# Mutations in a minibinder against bacterial translation initiation factor IF-1

The target is bacterial translation initiation factor IF-1: MANNPLTEANGVVTEALPNTQFRVKLEDGREILAHLGGKMRLYHIKVMPGDNVRLQLSPYDDKGRITFRLK

The starting binder has this sequence: SEEEELLDENNPRFVAMELKIGYQLLKKGGISLEDLREQLAEFRDEAKRMLKEEPEEFKAAMAESGLSDEDWAEIFALLD

The two are predicted to dock like this:
């Protein structure tokens, strides 16, 4: 039995912040705080304001983890 | 418990899921092949390790993904 699937979302980065954090405006209009996801991605993704990104969202707060940089 | 459930990057199901998601993004034109190869490089390497060391677990994760064997062969060929 699978546990606790993360909610997937797409958004646009609106602001780069210190410590590899970013503000992202989701397709539903929310603006959330996100960070680059995981050790396997940390040194392989550069993200800038205006980039389209895919995220995994936390079910417990309004934060997210950027998983892919999209076109 | 949330920490334990969110990110086990050495979990075969997580690795397979990330490869599948990237492949589907590529097919839809949401990511270029060059960007996909860069962004999935470590997931590719981990998947290859799992196939050598614990093939039954990773093959089960591949089967659970819903992608065909042909899709998986294409994924590994594209990322190679």
């Amino acid at each position: 039995m699978a546990n606790n699937p993360l909610t997937e979302a797409n958004g646009v980065v609106t602001e780069a912040l210190p410590n590899t954090q970013f503000r992202v405006k989701l397709e539903d209009g929310r603006e959330i705080l996100a960070h680059l996801g995981g050790k396997m991605r940390l040194y392989h993704i550069k993200v800038m304001p205006g980039d389209n990104v895919r995220l995994q969202l936390s079910p417990y707060d309004d934060k997210g983890r950027i998983t892919f940089r999209l076109k | 418990s949330e920490e334990e459930e969110l990110l086990d990057e050495n979990n075969p199901r997580f690795v397979a899921m990330e490869l599948k998601i990237g492949y589907q993004l590529l097919k839809k034109g949401g990511i270029s092949l060059e960007d996909l190869r860069e962004q999935l490089a470590e997931f590719r390497d981990e998947a290859k390790r799992m196939l050598k060391e614990e093939p039954e677990e990773f093959k089960a994760a591949m089967a659970e993904s819903g992608l065909s064997d042909e899709d998986w062969a294409e994924i590994f060929a594209l990322l190679d």

All structures and binding outcomes described here are computed, and none is measured.

## Step 1: L6F and E46P

In predicted binding, the L6F/E46P variant underperforms the template, meaning the best design so far, here the starting sequence. Binder L6, in helix 1, has no consistent target contact, while E46, in helix 3, rests against target M40. The variant cannot be placed reliably on the target. Proline may disturb helix 3, but its effect cannot be separated from that of L6F.

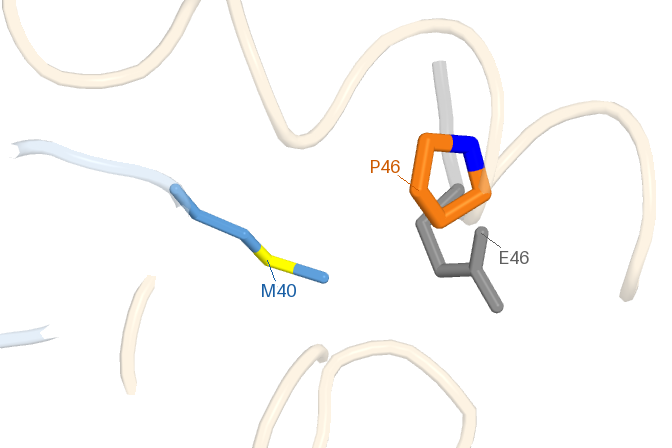
E46P overlaid on the template's pose near target M40, with the old side chain gray, the new one orange and the target blue. The close-ups each come from a single predicted structure, whose polar contacts are dashed; only those that persist from model to model count as bonds in the text.

## Step 2: E9W

By the model's reckoning, the E9W variant is a weaker binder than the template. In helix 1, E9 lies against target G38 and hydrogen-bonds to the backbone of target K39. The variant's pose is uncertain, but a bulky indole probably cannot replace a carboxylate so close to the target's main chain.

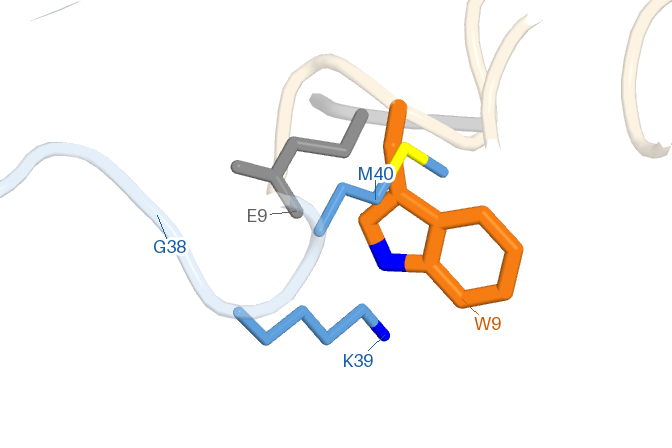
E9W overlaid on the template's pose, with target G38, K39 and M40.

## Step 3: E5N and L36W

The binder with E5N and L36W is predicted to underperform the template by a wide margin. E5, in helix 1, has no stable partner, and binder L36, in helix 3, only grazes target F68. No dependable complex emerges. Tryptophan might crowd the space around F68, though either mutation could be responsible.

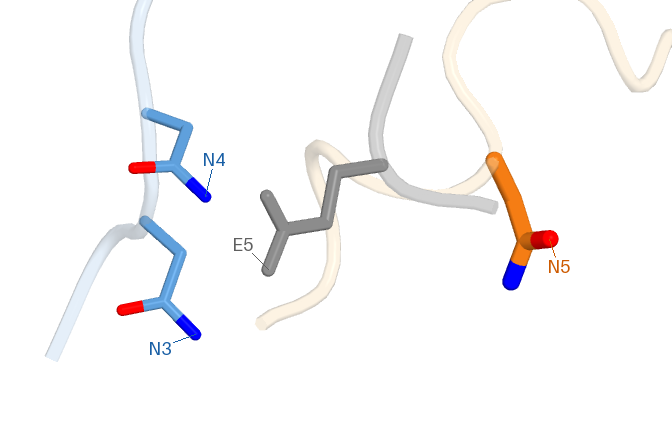
E5N overlaid on the template's pose, with target N3 and N4.

## Step 4: Q39D

According to the prediction, Q39D makes the binder much worse at holding the target. Q39, in helix 3, sits against target I45 and R69 and hydrogen-bonds to the R69 backbone. Aspartate is shorter and lacks the amide's hydrogen-bond donor, which may explain why the variant has no well-defined binding mode.

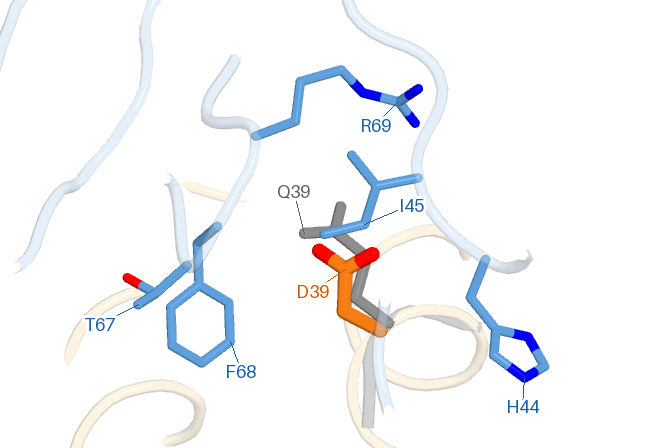
Q39D overlaid on the template's pose, with target H44, I45, T67, F68 and R69.

## Step 5: E2T and E38A

From what the model says, combining E2T and E38A likely diminishes binding greatly. E2, in helix 1, only brushes target Y60, and E38, in helix 3, is equally peripheral to target H44. Such light contacts explain neither the size of the loss nor the variant's uncertain placement.

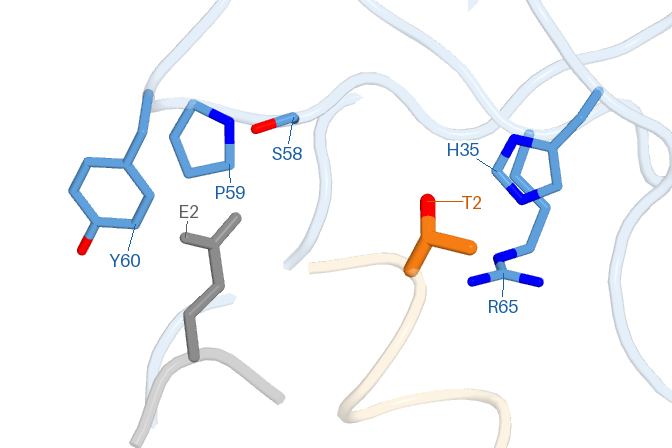
E2T overlaid on the template's pose, with target H35, S58, P59, Y60 and R65.

## Step 6: E18T

The E18T variant's computed binding falls below the template's. From helix 2, E18 forms a salt bridge with target R41 and a hydrogen bond with target Q56. The new contacts cannot be assigned, but threonine is probably too short to reach this surface, and its branched side chain is less suited to a helix.

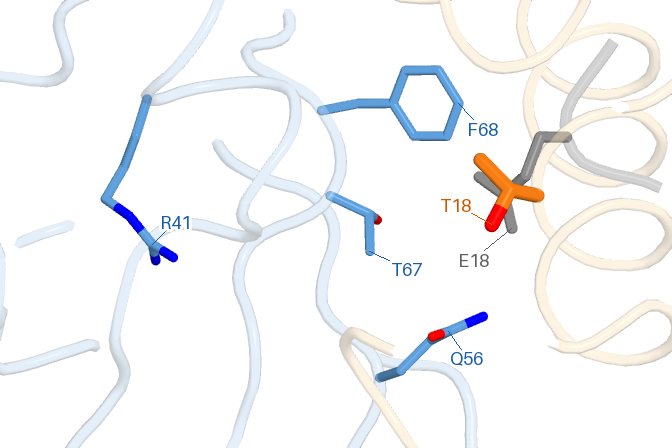
E18T, with target R41, Q56, T67 and F68.

## Step 7: L7M

The model rates the L7M variant a weaker binder than the template. L7, in helix 1, makes only glancing contact with target R65, and the variant yields no trustworthy pose. The contacts leave this loss unexplained.

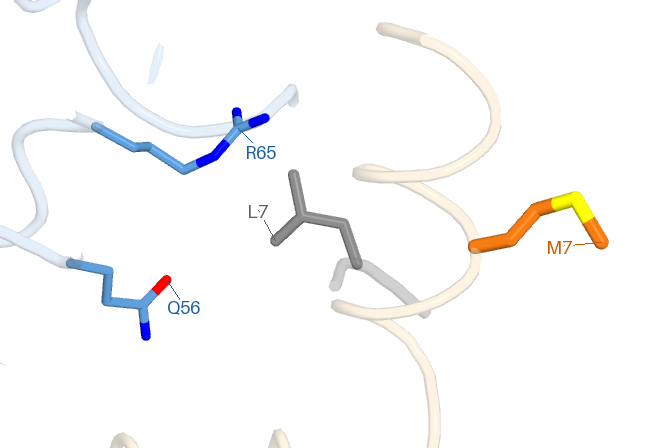
L7M overlaid on the template's pose, with target Q56 and R65.

## Step 8: G22F

The binder with G22F is expected to fall far short of the template. G22, in helix 2, lies just within reach of target F68. The variant's placement is unresolved, but the added ring plausibly takes up room that F68 needs. The starting sequence remains the template.

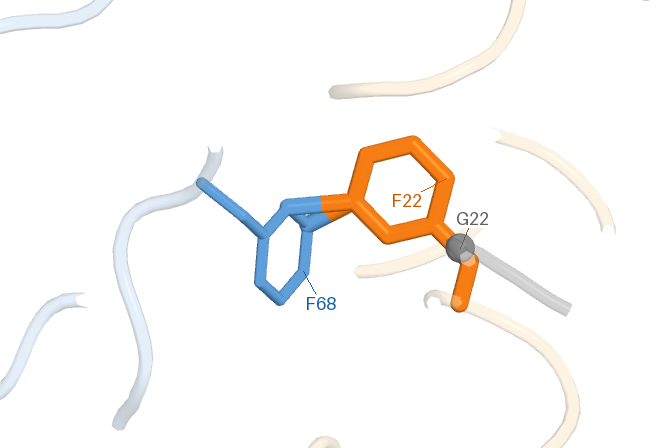
G22F, with target F68.

## Step 9: G30M

According to the prediction, G30M makes the binder better at holding the target. Both glycine and methionine at this loop position form a main-chain hydrogen bond with the backbone of target K71. The binder shifts, however, and helix 1 gains contacts: E5 meets target G38 and forms a salt bridge with target R65, while E9 settles against target K39. The benefit therefore seems indirect, perhaps because replacing a flexible glycine restricts the loop. G30M is carried forward.

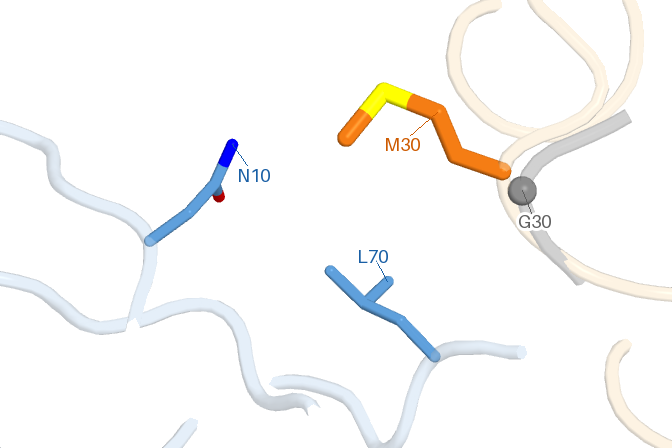
G30M, with target N10 and L70.

## Step 10: E2R and E42R

The model suggests that E2R and E42R together have little or no effect on binding. In the shifted template, binder E2 forms a salt bridge with target R41, whereas R2 brings like charges together. In helix 3, R42 leans on target Y43 just as E42 does, and binder E9 loses its packing against target K39. The salt bridge at position 2 may be dispensable, or the mutations may offset each other. Neither is kept.

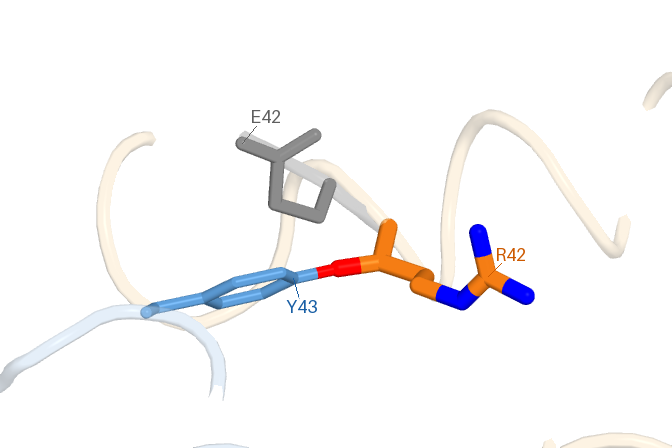
E42R, with target Y43.

## Step 11: G29D and E42W

In modelled binding, the G29D/E42W variant outperforms the template. In the binder's loop, the backbone hydrogen bond from G29 to target K71 gives way to a salt bridge from D29. W42 retains the contact with target Y43 and adds target K39. Both the charge pairing and the broad indole surface could help, so neither can take sole credit. Both mutations enter the template.

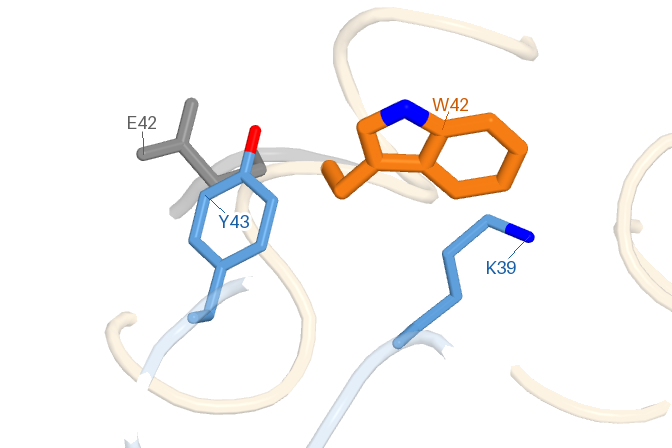
E42W, with target K39 and Y43.

## Step 12: Q39D

By the model's reckoning, Q39D gives a far weaker binder than the updated template. Binder Q39 still contacts target I45 and R69 and bonds to the R69 backbone, and aspartate again leaves the complex poorly defined. The same result in two backgrounds suggests that glutamine's reach and hydrogen bonding matter more than a negative charge near the arginine.

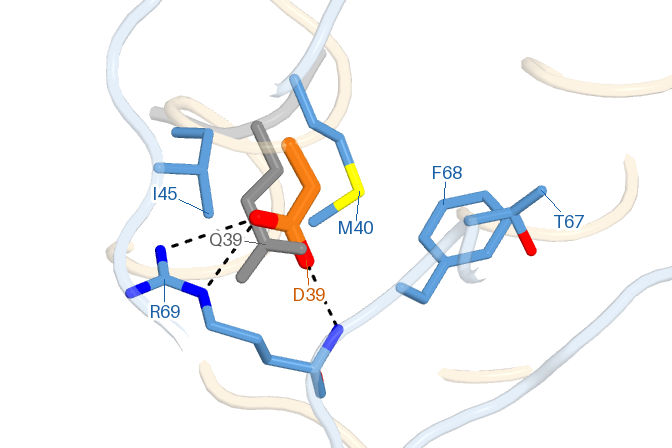
Q39D, with target M40, I45, T67, F68 and R69.

## Step 13: E18M

The binder with E18M is predicted to outbind the template. Here E18 hydrogen-bonds to target Q56 and lies against target T67; M18 gives up that bond but covers both T67 and F68. Elsewhere, binder D8 gains a salt bridge with target R65, binder F14 packs against the same arginine, and binder M17 meets target Q56, although binder E9 loses a salt bridge with target K39.

Unlike threonine, tried on the starting sequence, methionine preserves a long side chain, and its nonpolar end probably suits the F68 ring. E18M is carried forward.

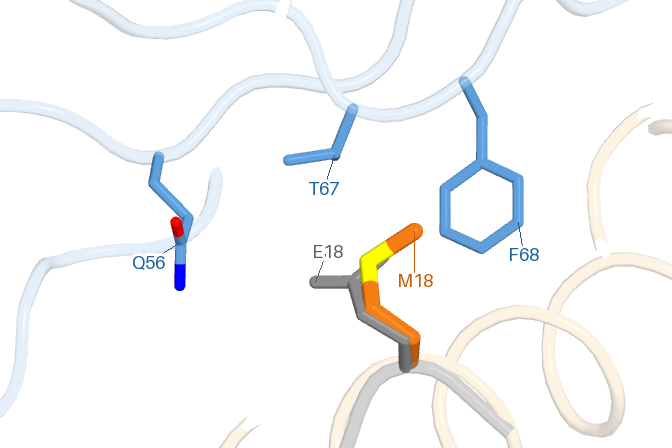
E18M, with target Q56, T67 and F68.

## Step 14: L25H and D29K

From what the model says, L25H with D29K likely diminishes binding. L25, in helix 2, fits against target R54, F68 and L70, while H25 keeps only R54 and L70. In the loop, K29 loses the salt bridge to target K71 and scarcely reaches that residue. Binder L36 also leaves target F68, though binder D35 gains a salt bridge with target R69. Poorer cover of F68 and the charge reversal may both contribute, and the template is unchanged.

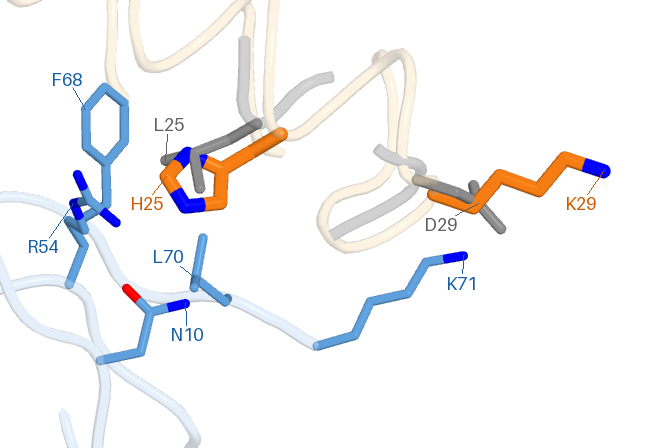
L25H and D29K, with target N10, R54, F68, L70 and K71.

## Step 15: D8T and L25A

The D8T/L25A variant's predicted binding falls far below the template's. In helix 1, T8 reduces the salt bridge with target R65 to a marginal contact. A25 loses target R54 and F68 and only skims L70. Binder D35 gains a salt bridge with target R69 and binder Q39 reaches target F68, apparently without making up the loss. The result again suggests a need for nonpolar bulk at position 25, although L25 is not mutated alone in either step. Neither mutation is retained.

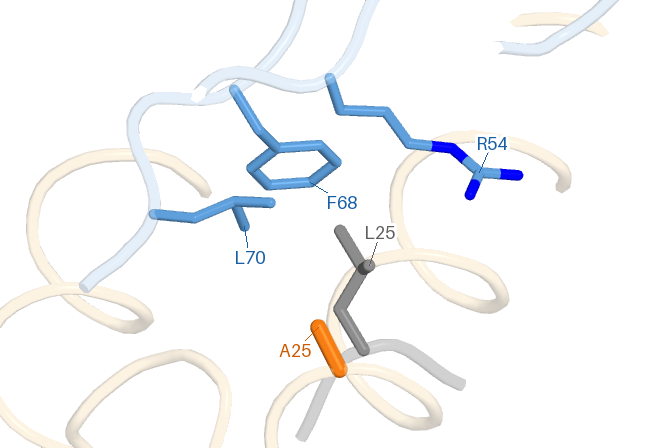
L25A, with target R54, F68 and L70.

## Step 16: M30K and F43Y

According to the prediction, M30K and F43Y leave the binder about as good at holding the target. K30 preserves the loop's main-chain bond to target K71, consistent with a role that does not require methionine. In helix 3, binder Y43 rests on target K39 as F43 does. Binder L36 loses its packing against target F68 without an evident net cost. The template stays as it is.

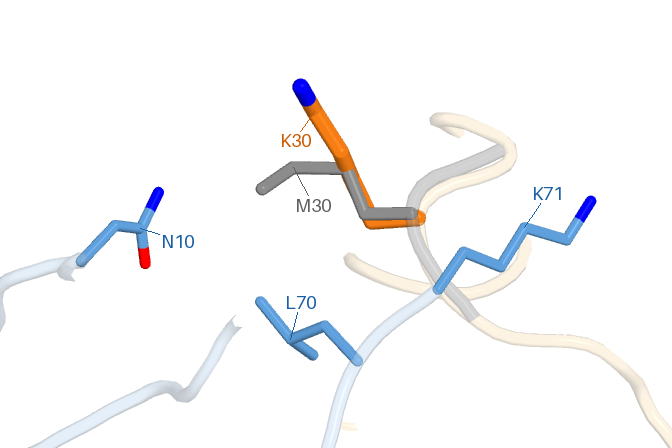
M30K, with target N10, L70 and K71.

## The design with E18M, G29D, G30M and E42W

The highest-ranked design carries these four mutations and is predicted to bind far better than the start, with a confidently modelled interface.

Its sequence is: SEEEELLDENNPRFVAMMLKIGYQLLKKDMISLEDLREQLAWFRDEAKRMLKEEPEEFKAAMAESGLSDEDWAEIFALLD

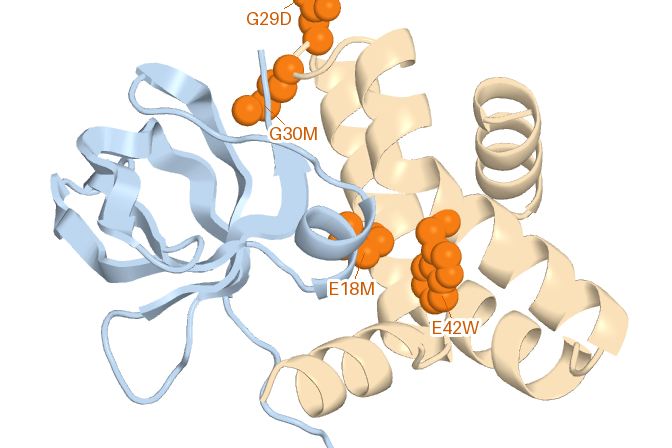
The whole final complex, with the target pale blue, the binder pale orange and the side chains of E18M, G29D, G30M and E42W as orange spheres.

## What the predictions favor against IF-1

The predictions favor a nonpolar surround for target F68, supplied by binder M18, I21, L25, L36 and L40. Position 18 does best with a long, uncharged side chain, position 25 appears to need leucine's bulk, and position 22 probably has to stay small. Beside this patch, binder Q39 offers an amide to the backbone of target R69.

Around that center, the favored design meets basic target residues with acidic ones: binder E5, D8 and E9 pair with target R65, D29 with target K71, and E38 with target R69. Binder E9 also bonds to the backbone of target G38 and K39. Aromatic residues at binder positions 42 and 43 cover target K39, with W42 extending to target Y43. At position 30, which bonds through its backbone, methionine is preferred to glycine and lysine appears tolerated.

The predictions argue most directly against aspartate at binder position 39 and phenylalanine at 22, followed by tryptophan at 9, threonine at 18 and methionine at 7. On the less certain evidence of paired mutations, they also discourage a small or polar residue at 25, tryptophan at 36, proline in helix 3, and removal of the acidic side chains that face target R65, R69 and K71.